Designing a minibinder against a bacterial VapC toxin

The target is a VapC family toxin from a type II toxin-antitoxin system: MSAYLDTHVALWLYAGETERISKRAATLINRESMLASPIVLLELEYLREVGRVAATPQTVIAELKRRVGLAIQNRSLEAIAEQALDLDWTRDVFDRLIVAQAALDGAALVTTDRTIRKHYPKAVW

The starting design is a 73-residue minibinder: GDEDEATLEEMIRARIKEVEERARAGASREELRELIRRHFDELEDYIEEHDLDFSKQFYLFADFKQAAFAYLN

Backbone model:
Amino acid sequence: MSAYLDTHVALWLYAGETERISKRAATLINRESMLASPIVLLELEYLREVGRVAATPQTVIAELKRRVGLAIQNRSLEAIAEQALDLDWTRDVFDRLIVAQAALDGAALVTTDRTIRKHYPKAVW
Amino acid sequence: GDEDEATLEEMIRARIKEVEERARAGASREELRELIRRHFDELEDYIEEHDLDFSKQFYLFADFKQAAFAYLN
């Protein structure tokens, strides 16, 4: 099966803060084909623009490819947007599109976000 | 510690080699999938038995996945 990372978990893995990763999340990361939505690239750049992240999105993704086998998974943006229409429990556009892509694939999403975990049944932490 | 992690590396290399050998010997995709599943179970049991940190093993599992899953496609 495949599993998606959200942006914050990706940053923790990149920064080497692996002690923050729950045992359940780490087990899933070890067993599954790890994916990220292209929207994670955009959110990483947003975080860099506002001073929260020093590394470029490209640097983060390249390192995570090495560390956890991460790949950027492309899906039709139209299909993702259609999937996102019913995700009315969030107004965060990044979260909404990231969850929508995981949902389109029927895949797990590795995330600590309490709102996502409450509303997306395949959120894992 | 370090000795347990070095042993885990050796276990992973041996299991990659076993998957490659079974594939070359003509094992079906279903047989390879079951072998790989058993390998994951064994590697995780080792990590748990030796109180290793699952999250510190990401590189080793990424290597195993890359090598082993190639034979399932």

The site is a mostly helical surface of the target. The binder's second helix faces target K23 and R31, while its third lies across target L13, T18, A26, I29, N30, R67 and V68. All structures and binding changes described here are computed predictions, not experimental observations.

Each variant is compared with the parent sequence, meaning the best design so far. Mutations are always in the binder, and target residues are labelled as such.

Problem. How does Q57->M + K65->G, both in the third helix, compare with the starting design?

Solution. Predicted affinity decreases, and the model cannot place the variant reliably. Q57 only grazes target N30, but K65 rests against it and hydrogen-bonds to the backbone of target I29 and E32. Glycine has no side chain to make those bonds, a plausible cause of the loss.

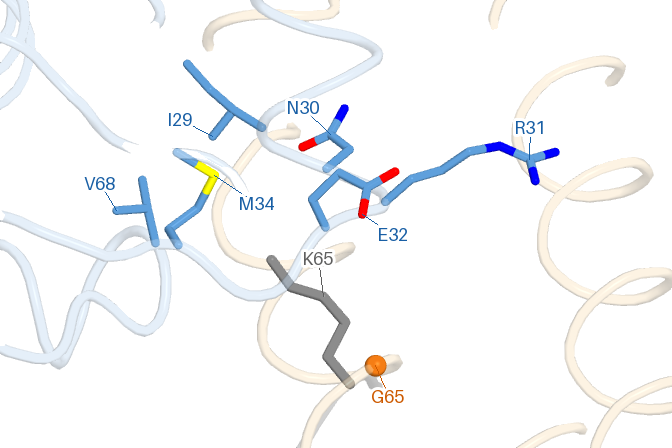
K65->G laid onto the parent's pose near target I29, N30 and E32, with the old side chain gray, the new one orange and target residues blue. Each close-up shows one of several predicted models, with close polar atoms joined by dashes; the text counts only contacts that most of the models share.

Problem. What does S55->W + F69->Y do in the same helix?

Solution. The calculation disfavors it and finds no dependable binding position. S55 sits against target T18 and bonds to its backbone, whereas F69 merely brushes target R31 and S33. Tryptophan may fit poorly where a small hydroxyl reaches the main chain.

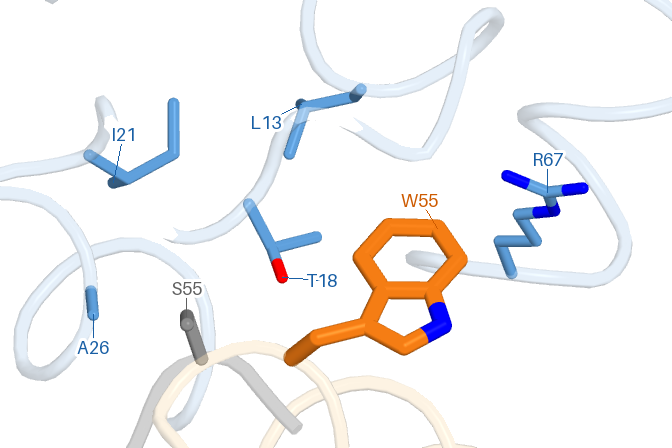
S55->W overlaid on the parent's pose, with target L13, T18 and I21.

Problem. What is the effect of S55->V + Y59->W, one helical turn apart?

Solution. The pair is predicted to be deleterious, with uncertain placement. It removes two hydroxyls: that of S55, bonded to the backbone of target T18, and that of Y59, which lies against target R67 and bonds to it. Either loss could matter.

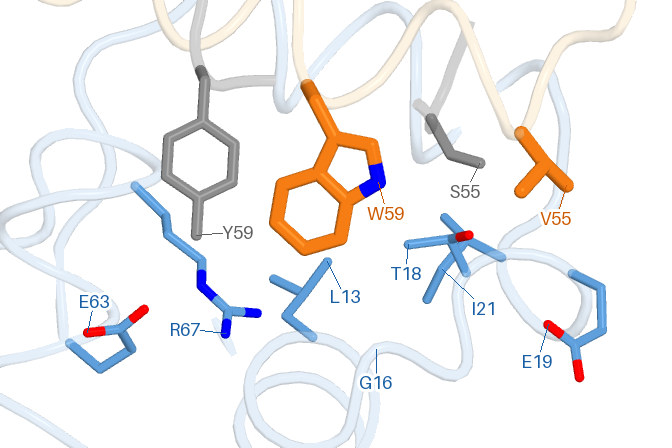
S55->V + Y59->W near target T18, E19 and R67.

Problem. How does D41->E + E48->D fare in the second helix?

Solution. The modelled interaction gets weaker, and no trustworthy complex emerges. In the parent sequence, D41 forms a salt bridge with target R31, and E48 with target K23. Both charges survive, so altered reach may be the difficulty.

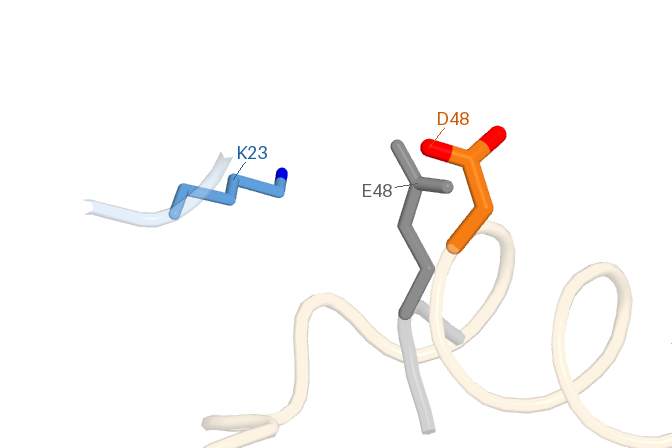
E48->D beside target K23.

Problem. What follows from changing two neighbors, F58->Y + Y59->D?

Solution. The variant is inferior by the score and cannot be positioned with confidence. F58 nestles among target L13, T18, A26, I29, N30 and V68, a largely nonpolar patch where a hydroxyl could be costly to bury. Aspartate might pair with target R67, but gives up the ring that Y59 lays against it.

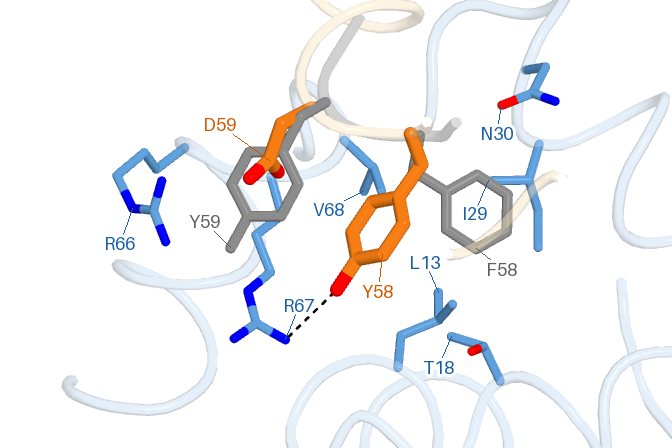
F58->Y + Y59->D among target L13, I29, R67 and V68.

Problem. How does Q57->L + K65->W compare?

Solution. Predicted affinity decreases, and the binding geometry is unresolved. Q57 has little contact to lose. Tryptophan probably cannot reproduce the bonds that lysine's flexible, amine-tipped chain makes to the backbone of target I29 and E32.

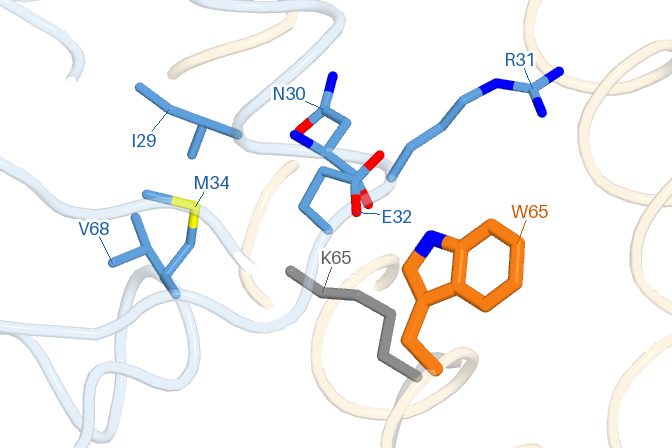
K65->W superimposed on the parent's pose near target I29, N30 and E32.

Problem. What does F40->H + F58->Y do across the two contacting helices?

Solution. It is disfavored by the calculation, with no reliable placement. F40 leans on target R31, and F58 occupies the nonpolar patch. Both rings become more polar, which may weaken their packing, although neither change is tested alone.

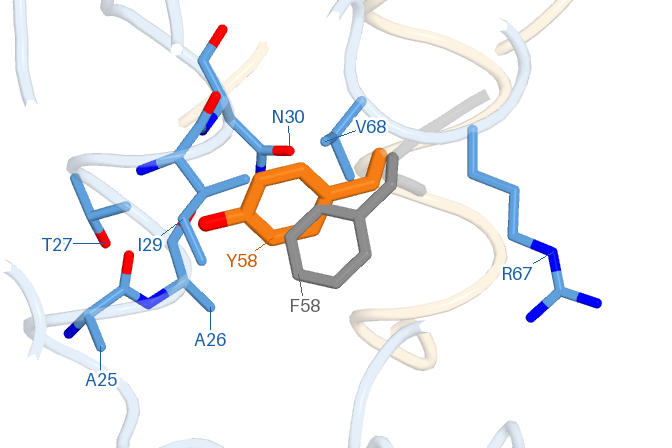
F58->Y laid onto the parent's pose among target A26, I29 and V68.

Problem. What is the effect of G1->S + F61->L, at the N-terminus and in the third helix?

Solution. Predicted affinity increases, and this variant becomes the parent sequence. Position 1 makes no lasting contact before or after, and L61 touches target N30 as F61 did. F40 now reaches target N30 too, and the backbones of S55 and F58 bond to target T18 and N30 respectively, while A62 loses contact with target V68. The smaller leucine may let the helix settle better, though its effect is not isolated.

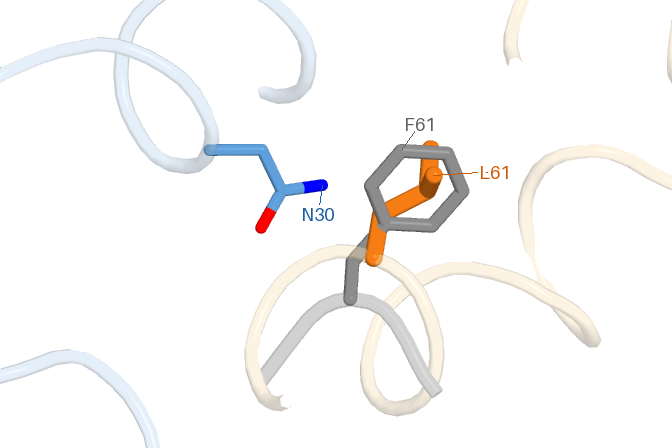
F61->L beside target N30, with the old binder laid onto the new pose.

Problem. How does E21->R + Q66->N fare, in the first and third helices?

Solution. The modelled interaction gets weaker. Position 21 stays off the interface. Q66 bonds to the backbone of target G69, and N66 adds bonds to that of target R66 and R67. F69 gains contact with target E32, but F58 loses its backbone bond to target N30. These mixed changes do not clearly explain the result.

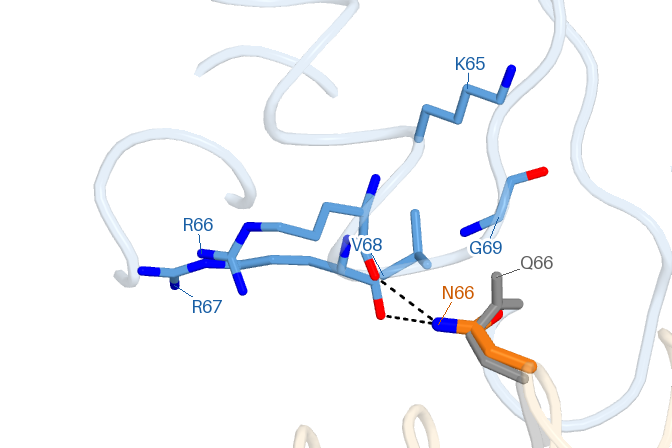
Q66->N near target R66, R67 and G69.

Problem. What follows from E44->W + Y59->E, in the second and third helices?

Solution. The pair is predicted to be strongly deleterious, and the model settles on no credible arrangement. E44 can no longer form its salt bridge with target R31. Y59, which in this parent sequence bonds to the backbone of target L13 and covers target T18 and R67, loses its ring. As with aspartate, an acid may be a poor substitute for that surface.

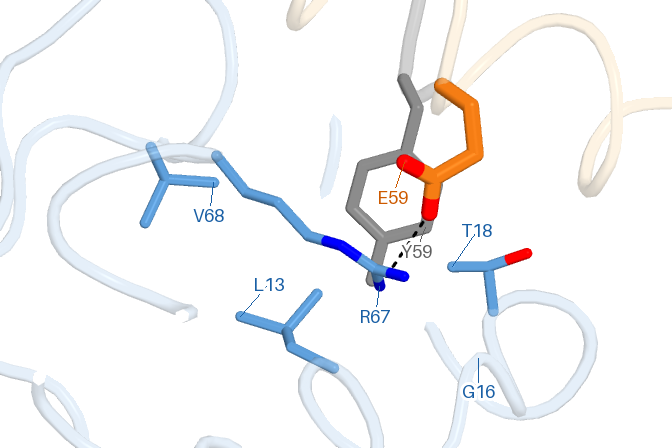
Y59->E near target L13, T18 and R67.

Problem. How does Y59->W + Q66->N compare, both in the third helix?

Solution. It is superior by the score and becomes the parent sequence. W59 gives up the bond to target L13 but keeps a broad ring against target T18 and R67. N66 bonds to the backbone of target R66 and R67 instead of target G69. Each mutation has appeared in a losing pair, so partners and background evidently matter.

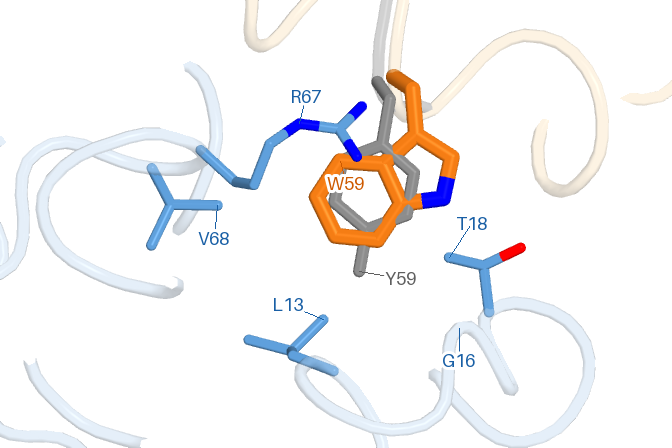
Y59->W near target L13, T18 and R67.

Problem. What does L61->T + A62->S do in the middle of the third helix?

Solution. Predicted affinity decreases sharply. T61 still touches target N30, while S62 retains alanine's backbone bond to that residue and adds a bond to the backbone of target R67. The contacts do not account for the drop. Both new residues favor helices less and cost more to bury, which may contribute.

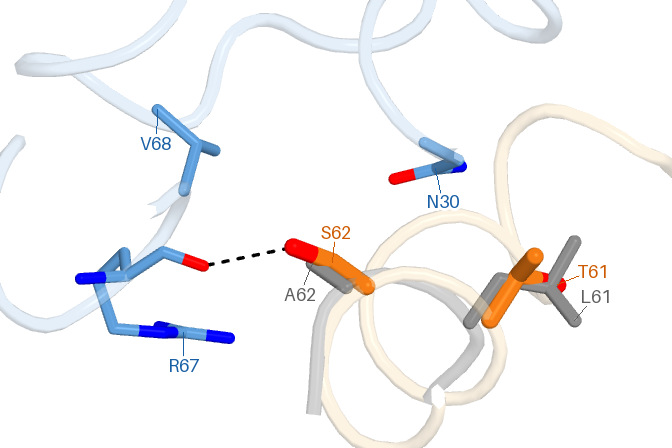
L61->T + A62->S near target N30, R67 and V68.

Problem. What is the effect of F58->V + K65->Y, two turns apart?

Solution. The calculation strongly disfavors it, and its placement is uncertain. Valine is probably too small for the patch that F58 fills. Tyrosine also lacks the amine of K65, which by now bonds to the backbone of target I29, E32 and V68.

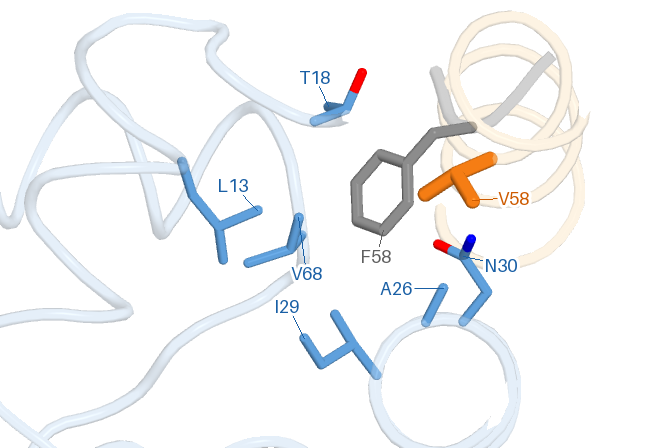
F58->V overlaid on the parent's pose among target L13, A26, I29 and V68.

Problem. How does L61->F + N66->G fare in the same helix?

Solution. The modelled interaction gets much weaker, with no convincing complex. The larger ring returns beside target N30, and the side chain bonded to the backbone of target R66 and R67 disappears. Glycine may also loosen the helix.

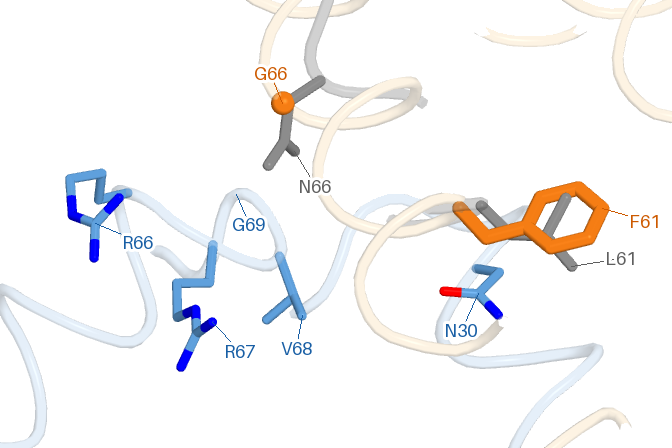
L61->F + N66->G near target N30, R66 and R67.

Problem. What follows from S55->K + K65->R, also in the third helix?

Solution. The variant is far inferior by the score. K55 keeps the backbone bond to target T18 and bonds to the backbone of target E19, but no longer packs against target T18. R65 preserves lysine's three bonding partners while losing contact with target R31, and F58 loses its backbone bond to target N30. The bulkier residues may shift the helix.

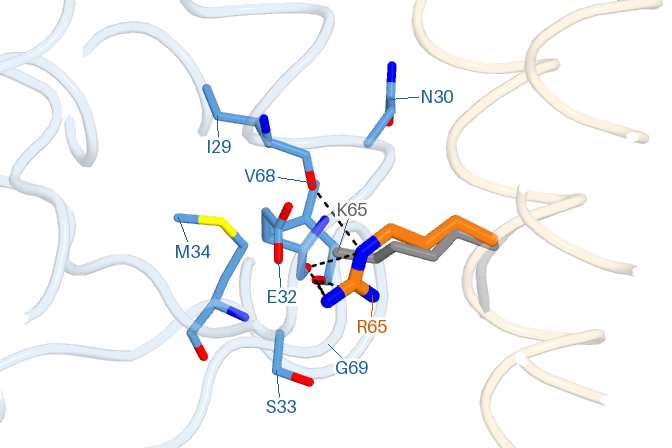
K65->R near target I29, E32 and V68.

Problem. How does E44->L + N66->G compare, with one mutation in each contacting helix?

Solution. Predicted affinity decreases greatly. L44 trades the salt bridge with target R31 for a glancing contact with target T27, and G66 holds no stable contact. F58 slips off target V68 and K65 off target R31, despite a new salt bridge between D63 and target R67. Both variants carrying G66 lose heavily, suggesting that asparagine helps secure this end.

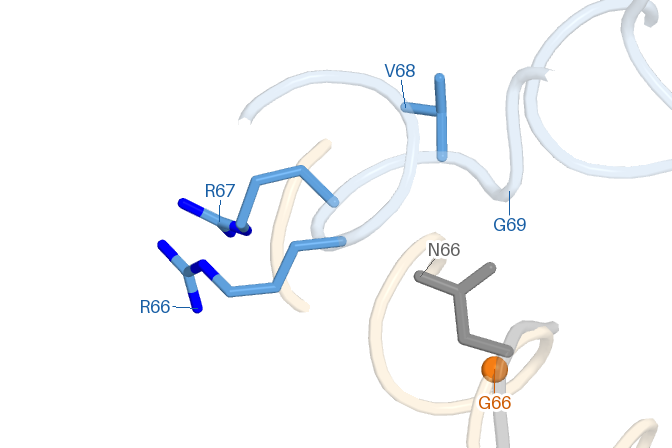
N66->G near target R66, R67 and G69.

Problem. What does E44->A + E48->D do in the second helix?

Solution. The pair is predicted to be beneficial and becomes the parent sequence. A44 gives up the salt bridge with target R31, while D48 forms one with target K23, which E48 no longer held. Binder R33 now bonds to the backbone of target R31 and pairs with target E32, and R37 rests against target R31. A62 loses its bond to target N30, and K65 its contact with target R31. Small residues may let this helix reseat, so the earlier losses at positions 44 and 48 may reflect bulk or partner mutations.

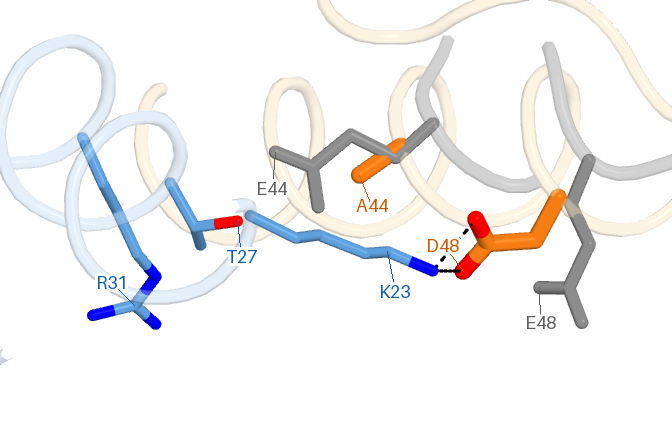
E44->A + E48->D near target K23, T27 and R31.

Problem. What is the effect of F54->Y + K65->E, both in the third helix?

Solution. It is heavily disfavored by the calculation and has no reliable binding position. F54 lies against target A26 and T27, where a hydroxyl may fit poorly. Glutamate cannot donate lysine's hydrogen bonds to the backbone of target I29, E32 and V68, and would likely be repelled by carbonyl oxygens.

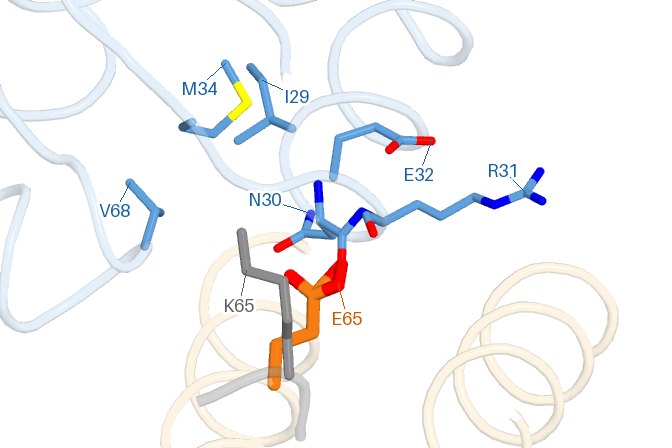
K65->E near target I29, E32 and V68.

The best design carries G1->S + E44->A + E48->D + Y59->W + F61->L + Q66->N. It is far superior to the start by the score, and its interface is predicted with confidence: SDEDEATLEEMIRARIKEVEERARAGASREELRELIRRHFDELADYIDEHDLDFSKQFWLLADFKNAAFAYLN

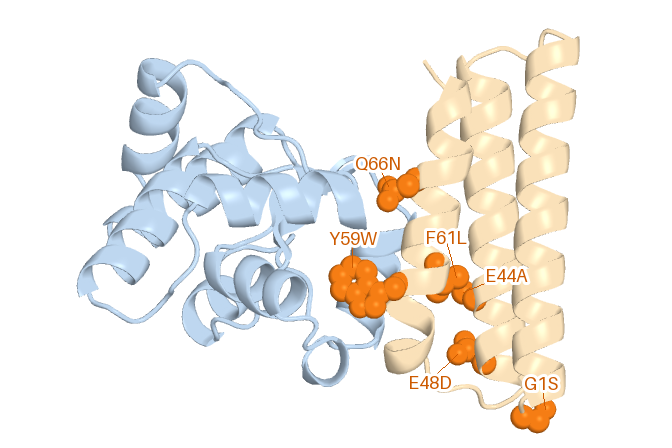
The whole final complex, with the target pale blue, the binder pale orange and side chains that differ from the start as orange spheres.

The predictions favor a third helix anchored by F58 in the nonpolar patch around target L13, A26, I29 and V68, with K65 and N66 bonding to the target's backbone. Around these, they favor F54 against target A26 and T27, a small serine at 55 by target T18, an aromatic ring at 59 against target R67, and leucine at 61 beside target N30.

On the second helix, the favored design packs F40 against target T27, N30 and R31 and keeps position 44 small. D41 and D48 pair with target R31 and K23, while R33 and R37 pair with target E32, although R37 also sits near the like charge of target R31.

The calculations disfavor variants that replace F58, K65 or S55, put an acid at 59 or glycine at 66, or make 61 and 62 polar. Because every mutation comes with a partner, these preferences are inferences, and extra hydrogen bonds alone do not guarantee higher predicted affinity.